Engineer: The target is a fimbrial protein from Gammaproteobacteria: MSNFKKSAFIIALASSAFISQAFAADEGNGRIHFTGTVINAPCSIAPNSTDISVDLGQVANKVLETGNKYSQNVQYSIDLQDCDLTEQTAGSVTYPAMSKVSVTFGGVSDATSPALLANTGSAGGAGIRLIDTNGALLKVGDTGADVNLVTGPNQIVFAARVEATGAPVTTGTIVSQATYALNYK

The starting design is a 92-residue minibinder: MENIEAIIIEENEKGRDVVIRAKVGDYIFAATYIFPKDKEEASPRLSFSYYSIKEREWYLEQLPKEVKNIEDIKKILEEKGKETLKELEENQ

Predicted starting complex, target first:
């Protein structure tokens, strides 16, 4: 019994040390990135609206070559949350109540039709039309119409479509980007 | 929908914007139609959306229909709202 117990102690110590250390190293790891901002504004932008993706779908080249020469509209929204439309005070400064918002869209214009966002994909003769919440056709750089806000959650609905630029239409991909900025008043 | 919270009508140089909202339980439903004055300068839009108070998230559905008056928008809100609420309750 004593020799068996001495052998068991040696085996147990070696097994414990190696098993514990080895298992921790092989479990995998990764990174989580957190980003955000604290802003001075009457509303917060909902997380799903900080980087909006809009799929314009497939557009037949004939749609751009004949008739109206644009695709169907694709709707998307900028979602606002926690809107507080009351007069605000920060330190000794009082800010007026804000009940309206407009949106300014920026981006790179098409060389042939500067009102349209440029397509950086392989399709030729196609640009992207920005359409305001009231249905107005916007040019790149335009500020849209004022939208009345309510306390709490708000949704501002826009649209975009593919339009012919006037250059020859060729098949390919549509890739474009725009920025937006909120103007409260 | 009997819980209409607001009917918002805004006239502007591009046309008329109509939003009808209704609050039902934990949701706010909205139907929107844009009546353009000149279709060469503005595009009509029919939208149905809802906000989940619990999830703090909007959902948007583009509808392909054109409508002629505010009563049509109200019917769409009622029909889509009832359908959507039923689906949301069945998935709980």
């Amino acid at each position: 019994m004593s020799n068996f117990k001495k052998s068991a102690f040696i085996i147990a110590l070696a097994s414990s040390a190696f098993i514990s250390q080895a298992f921790a190293a092989d479990e995998g790891n990764g990174r989580i990135h957190f980003t955000g901002t604290v802003i001075n504004a009457p509303c917060s932008i909902a997380p799903n609206s900080t980087d909006i993706s809009v799929d314009l779908g497939q557009v037949a080249n004939k749609v751009l070559e004949t008739g109206n020469k644009y695709s169907q509209n694709v709707q998307y929204s900028i979602d606002l949350q926690d809107c507080d439309l009351t007069e605000q005070t920060a330190g000794s400064v009082t800010y007026p109540a804000m009940s309206k918002v407009s949106v300014t869209f920026g981006g790179v214009s098409d060389a042939t039709s500067p009102a349209l966002l440029a397509n950086t994909g392989s399709a030729g003769g196609a640009g992207i039309r920005l359409i305001d919440t009231n249905g107005a056709l916007l040019k790149v750089g335009d500020t849209g119409a004022d939208v009345n806000l309510v306390t709490g959650p708000n949704q501002i609905v826009f649209a975009a479509r593919v339009e012919a630029t006037g250059a020859p239409v060729t098949t390919g991909t549509i890739v474009s980007q725009a920025t937006y900025a909120l103007n409260y008043k | 929908m009997e819980n209409i919270e607001a009917i918002i009508i805004e006239e502007n140089e591009k046309g008329r914007d109509v939003v009808i909202r209704a609050k039902v339980g934990d949701y706010i439903f909205a139907a929107t139609y844009i009546f353009p004055k000149d279709k060469e300068e503005a595009s009509p839009r029919l939208s149905f959306s809802y906000y989940s108070i619990k999830e703090r998230e909007w959902y948007l559905e583009q509808l392909p229909k054109e409508v002629k008056n505010i009563e049509d928008i109200k019917k769409i809100l009622e029909e889509k709202g009832k359908e959507t609420l039923k689906e949301l309750e069945e998935n709980q």

Where do the two meet?

Analyst: The binder's sheet lies against target strands carrying Q75, Q155 and V157, and reaches the neighbouring target loop from T133 to L137. The structures and the changes in binding all come from a computational model assessing predicted interfaces, with nothing measured.

Engineer: Each variant mutates the running best binder and is compared with it, beginning with the starting design. What do K14R and R56M do?

Analyst: Together they are expected to hurt. Binder loop residue K14 rests on target A136, and binder R56, in strand 5, forms a salt bridge with target D82. Arginine preserves the charge at 14, but methionine cannot keep the bridge. That is a plausible cost, though neither mutation is isolated and the variant has no reliable bound structure.

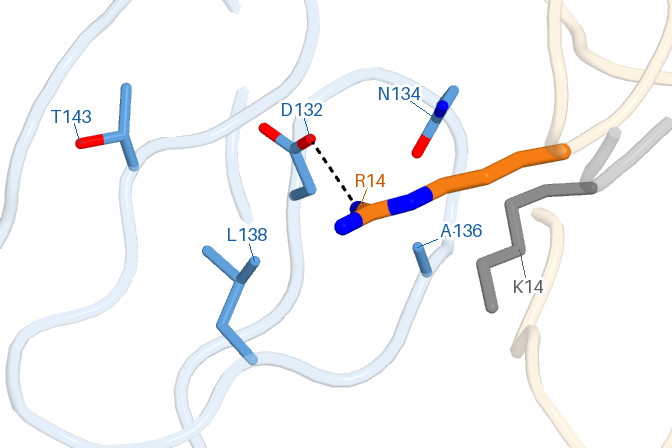
K14R near target N134 and A136, with the old side chain gray, the new one orange and target residues blue. In every panel, a dashed line is a polar contact in that particular model; some don't hold up in repeat predictions, and the text doesn't count them.

Engineer: What about E57D, in strand 5?

Analyst: It is expected to hurt. Binder E57 only grazes target N48, and aspartate keeps its charge, yet the binder can no longer be placed with confidence. So faint a contact doesn't explain the result.

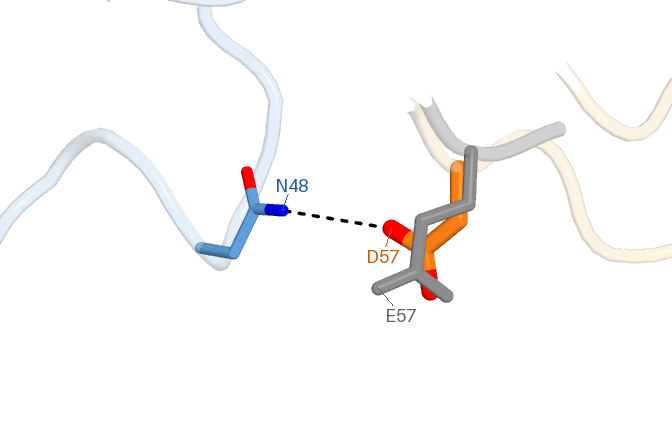
E57D beside target N48.

Engineer: And R45F with Q62R?

Analyst: Expect that pair to hurt. Binder R45, in strand 4, lies on target Q75 and V157 and hydrogen-bonds to T133. Binder Q62, in strand 5, bonds to the target backbone at N73 and Q75. Phenylalanine cannot make arginine's side-chain bonds, and arginine may fit poorly at 62, but the new arrangement is uncertain and either could be responsible.

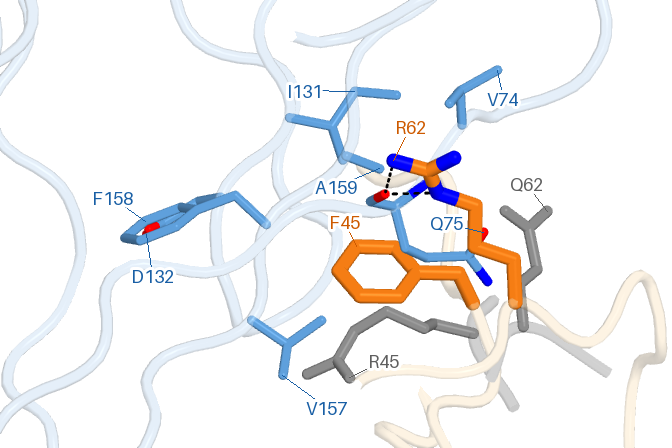
R45F and Q62R with target V74, Q75, V157 and A159.

Engineer: How does Q62Y fare alone?

Analyst: This mutation is expected to hurt. Glutamine's amide can both donate and accept hydrogen bonds, which suits the target backbone at N73 and Q75. A bulky tyrosine probably cannot reproduce that geometry, although no dependable complex emerges to show it.

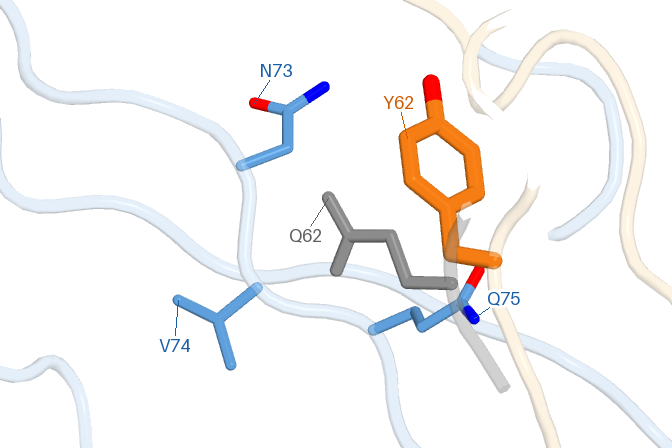
Q62Y beside target N73, V74 and Q75.

Engineer: Suppose N12Q comes with L60H.

Analyst: The combination is expected to hurt. Binder N12, in strand 1, just brushes target N134, whereas binder L60, in strand 5, sits against target Q75, Y76 and V157. A polar histidine may suit that patch less well than leucine. The variant's placement is unresolved, however, and N12Q could contribute.

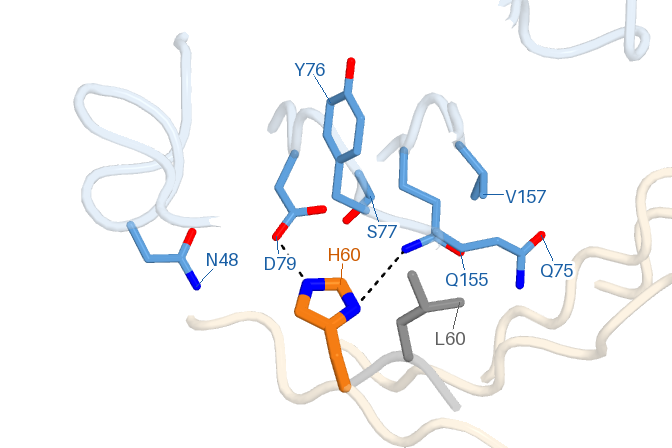
L60H with target Q75, Y76 and V157.

Engineer: What happens with E10D and R45M?

Analyst: They are expected to help greatly, and both enter the running best. In binder strand 1, E10 hardly reaches target D146 and N148. The shorter D10 settles against target V147 and N148, hydrogen-bonding to the latter's backbone and side chain. Binder M45 gives up arginine's bonds to target T133 and lies against N73, Q75 and A159, where a flexible, uncharged chain may fit better.

Elsewhere, binder T32 meets target V157 and binder P36 meets target G135, while binder E41 and S43 lose their backbone bonds to the target loop. The credit cannot be divided between the mutations.

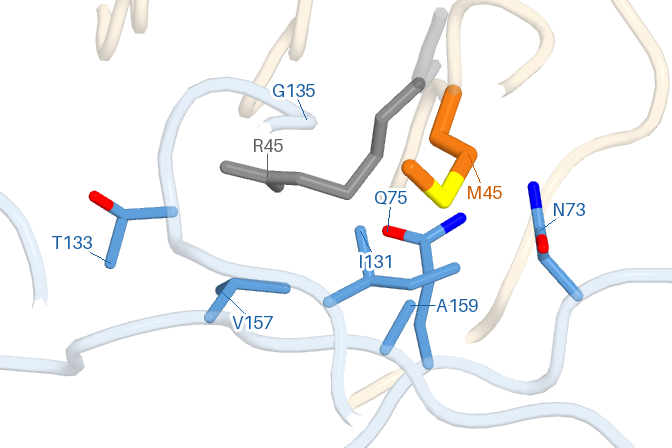
R45M among target N73, Q75, T133 and A159.

Engineer: On that background, what about A42E and R56Y?

Analyst: Those are expected to hurt badly. Binder loop position 42 makes only glancing contact as either residue, and glutamate gains no salt bridge to nearby target R161. Binder Y56 touches target Q81 and D82, but replaces the salt bridge to D82 with a hydrogen bond. Binder S47 also loses its bond to target Q75. Both variants lacking R56 fare worse, hinting that its charge matters, though each carries a second mutation.

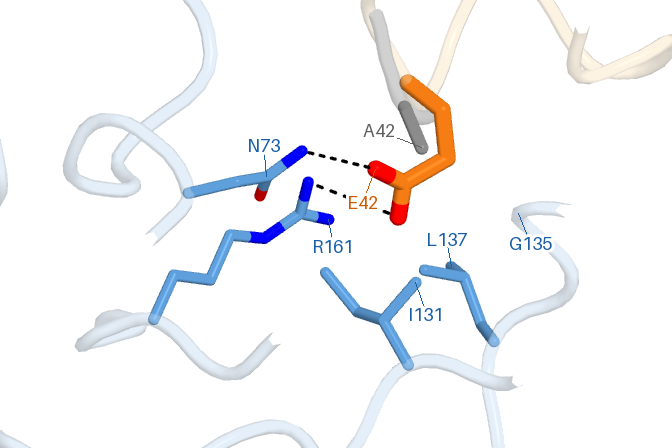
A42E near target N73, G135 and R161.

Engineer: And F35E, in strand 3?

Analyst: It is expected to help, so E35 joins the running best. Old and new side chains both merely skim target N134, and the only added contact is between binder Q62 and target V74. The contacts explain little here; perhaps glutamate suits a partly exposed position better than an oily ring does.

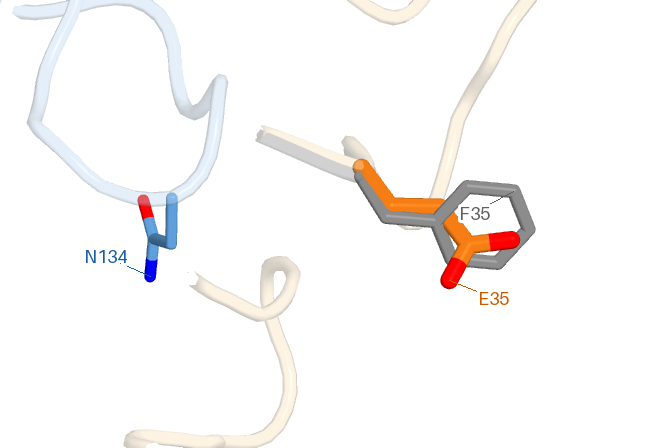
F35E beside target N134.

Engineer: Next door, what does I34H do?

Analyst: Predicted binding is essentially unchanged, and the running best keeps I34. Histidine covers target T133, N134 and V157 as isoleucine does, adding a bond to the T133 backbone. Binder E35 gains a backbone bond with target N134, but binder K14, T32 and E40 each lose a contact. The gains and losses may cancel.

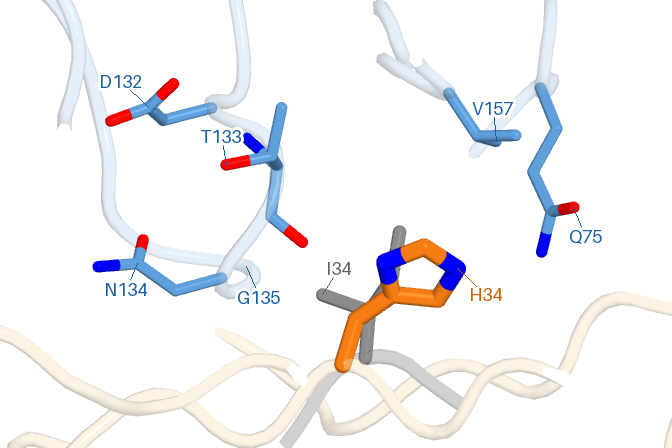
I34H with target T133, N134 and V157.

Engineer: How about D10K with T32V?

Analyst: This variant is expected to hurt a great deal. Binder K10 leans on target D146, abandoning aspartate's contact with V147 and its hydrogen bonds to N148. Binder position 32, in strand 3, touches target V157 either way. That points toward the long, positive lysine as the problem, without clearing valine.

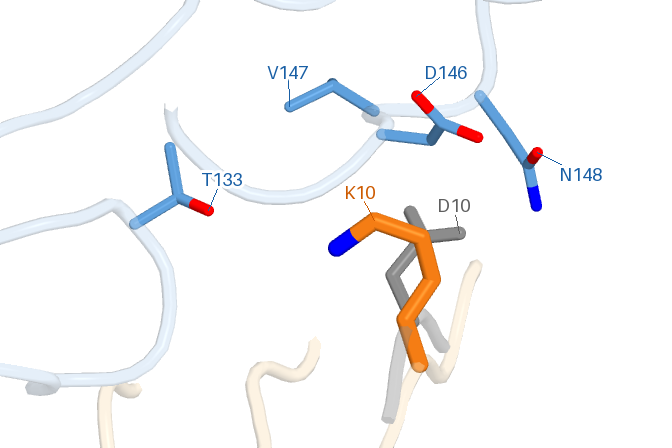
D10K with target D146, V147 and N148.

Engineer: What if E35N and P36N go in together?

Analyst: Expect them to hurt severely. Binder N35 has no lasting target contact, and N36 trades proline's fit against target G135 for a bond to the N134 backbone. Binder E41 and S43 gain contacts, but D10 loses its hold on target V147 and the N148 backbone. Removing a rigid proline might shift how the sheet sits, though the two effects aren't separated.

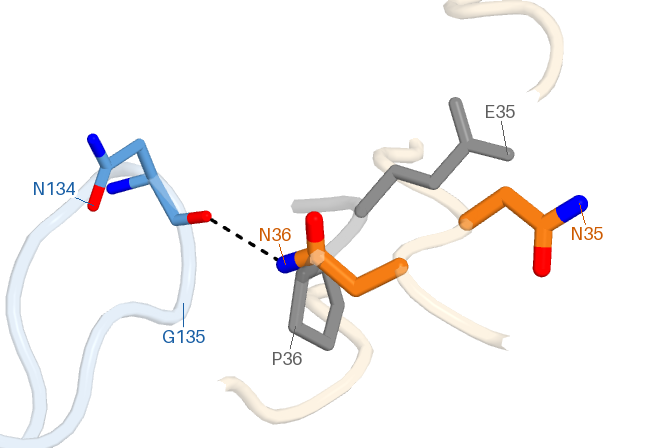
P36N and E35N beside target N134 and G135.

Engineer: And E2S with L46V?

Analyst: They are expected neither to help nor to hurt, and neither is kept. Binder loop position 2 has no persistent contact before or after. Position 46, in binder strand 4, bonds to target Q75 through its backbone, which presumably explains why valine serves as well as leucine.

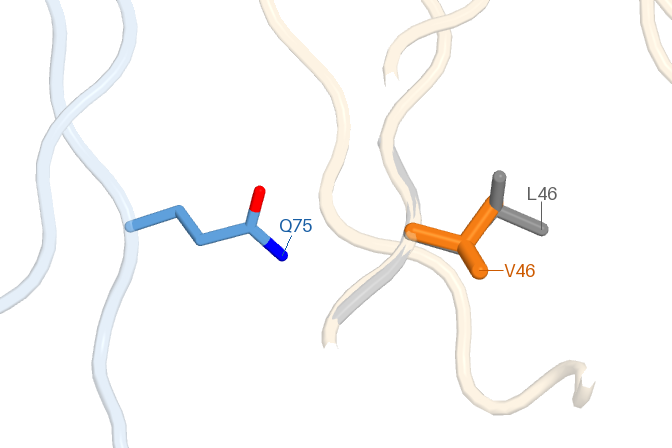
L46V beside target Q75.

Engineer: What comes of R21F and L60N?

Analyst: The pair is expected to hurt sharply. Binder R21, in strand 2, donates a hydrogen bond to the backbone of target P153, which phenylalanine cannot do. Binder L60 makes a hydrophobic contact with target V157, for which asparagine is a poor chemical match. Either loss could matter, and the variant yields no trustworthy binding arrangement.

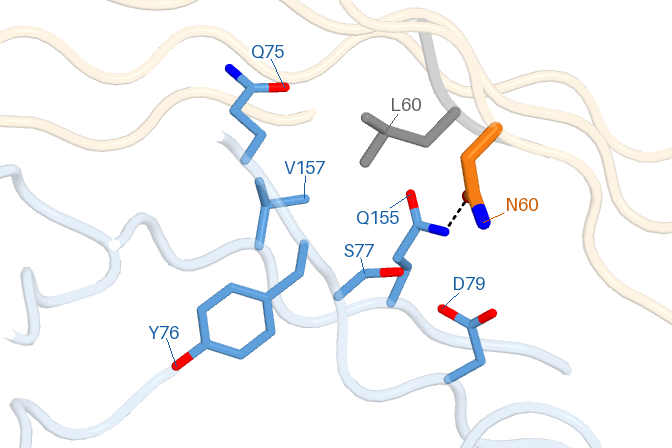
L60N with target Q75, Y76 and V157.

Engineer: What about I8N with A42W?

Analyst: They are expected to hurt heavily. Binder I8, in strand 1, nestles against target V150, whereas the polar asparagine only grazes V150 and N148. At binder position 42, tryptophan finds no stable target contact despite its size, and neighbouring binder residues E40 and E41 lose their backbone bonds to target Y70 and R161. The lost hydrophobic contact, a loop disturbed by the large ring, or both could be the cause.

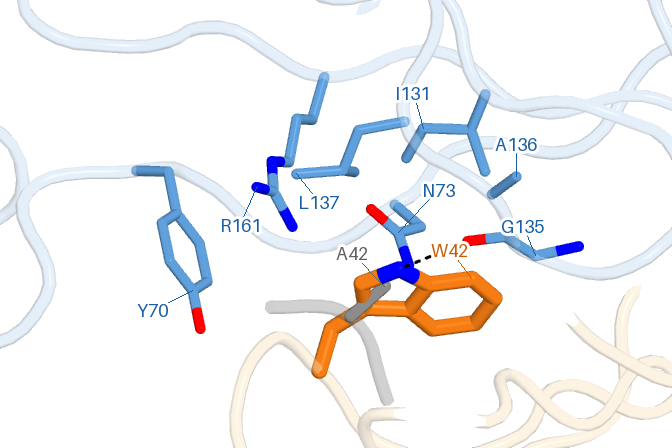
A42W near target Y70, G135, L137 and R161.

Engineer: How do D17R and I34S compare?

Analyst: These are expected to help, and both pass into the running best. In binder strand 2, D17 simply rests on target T133. The longer R17 hydrogen-bonds to it, lies along target N134 and V147, and reaches the Q155 backbone. The small binder S34 drops isoleucine's contact with target V157, stays against N134 and bonds to the T133 backbone. Binder E35 also pairs its backbone with target N134.

The I34H variant has those last two bonds with no net benefit, so arginine's reach may be the difference. Serine could be making room for it, though, and neither is assessed alone.

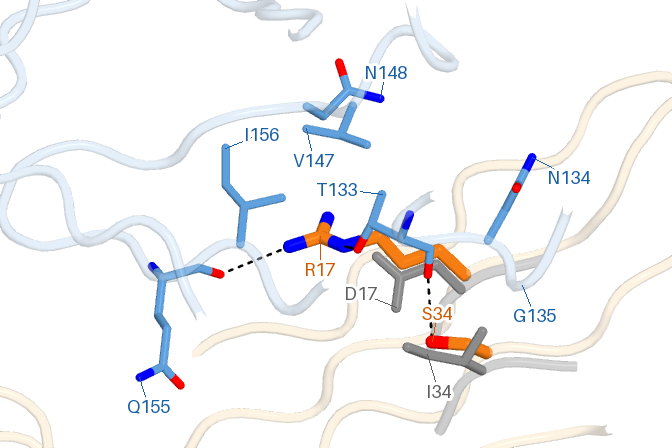
D17R and I34S with target T133, N134, V147 and Q155.

Engineer: And G15T with S49Q?

Analyst: That pairing is expected to hurt, so the running best stands. Binder G15, in strand 2, scarcely meets target N134, while threonine hydrogen-bonds to it and touches A136. In binder strand 4, Q49 keeps serine's bond to target Q155, adds one to its backbone and contacts V157. Elsewhere, binder E41 and S43 gain bonds, but binder N12, R17 and T32 lose their links to target N134, Q155 and V157, respectively. The larger side chains may displace more useful contacts, though neither can be singled out.

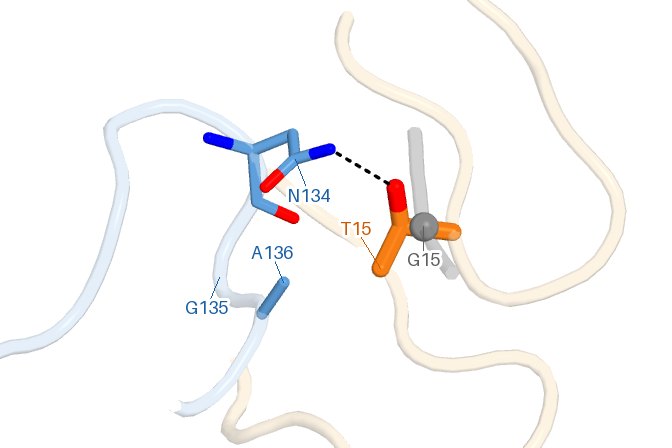
G15T beside target N134, G135 and A136.

Engineer: Which design comes out best overall?

Analyst: The one carrying E10D, D17R, I34S, F35E and R45M. It is predicted to bind far better than the starting design, with a confidently modelled interface. Its sequence is: MENIEAIIIDENEKGRRVVIRAKVGDYIFAATYSEPKDKEEASPMLSFSYYSIKEREWYLEQLPKEVKNIEDIKKILEEKGKETLKELEENQ

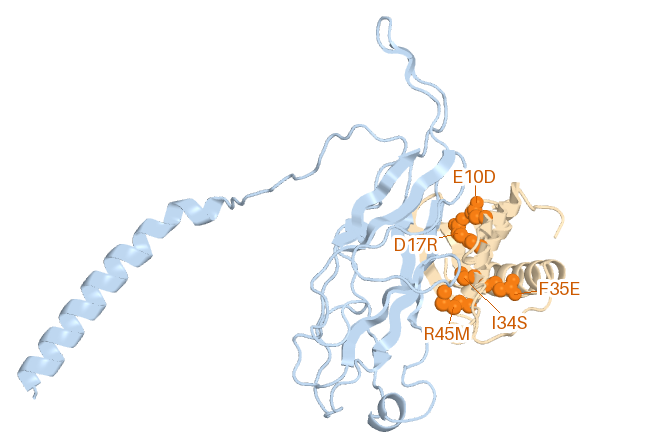
The whole final complex, with the target pale blue, the binder pale orange and the side chains that differ from the start as orange spheres.

Engineer: So what does this target want from a binder?

Analyst: The predictions favor a sheet that combines nonpolar contacts with well-placed hydrogen bonds. Binder M45 and L60 supply aliphatic chains around target Q75, binder I8 covers target V150, and binder W58, never varied, spans target D79 and P153 to Q155. Among the polar positions, they favor a short aspartate at 10 for target N148, a long arginine at 17 paired with a small serine at 34 for target T133 and N134, and a glutamine at 62 for the target backbone at N73 and Q75. Binder arginines at 21 and 56 serve the target P153 backbone and D82, and glutamate is preferred to phenylalanine at binder position 35.

They argue against tyrosine at binder position 62. With less certainty, because the mutations come in pairs, they also disfavor polar replacements at 8 and 60, lysine at 10, larger residues at 42, and giving up R21, P36 or R56. An added hydrogen bond is no guarantee of better predicted binding when existing contacts are lost along with it.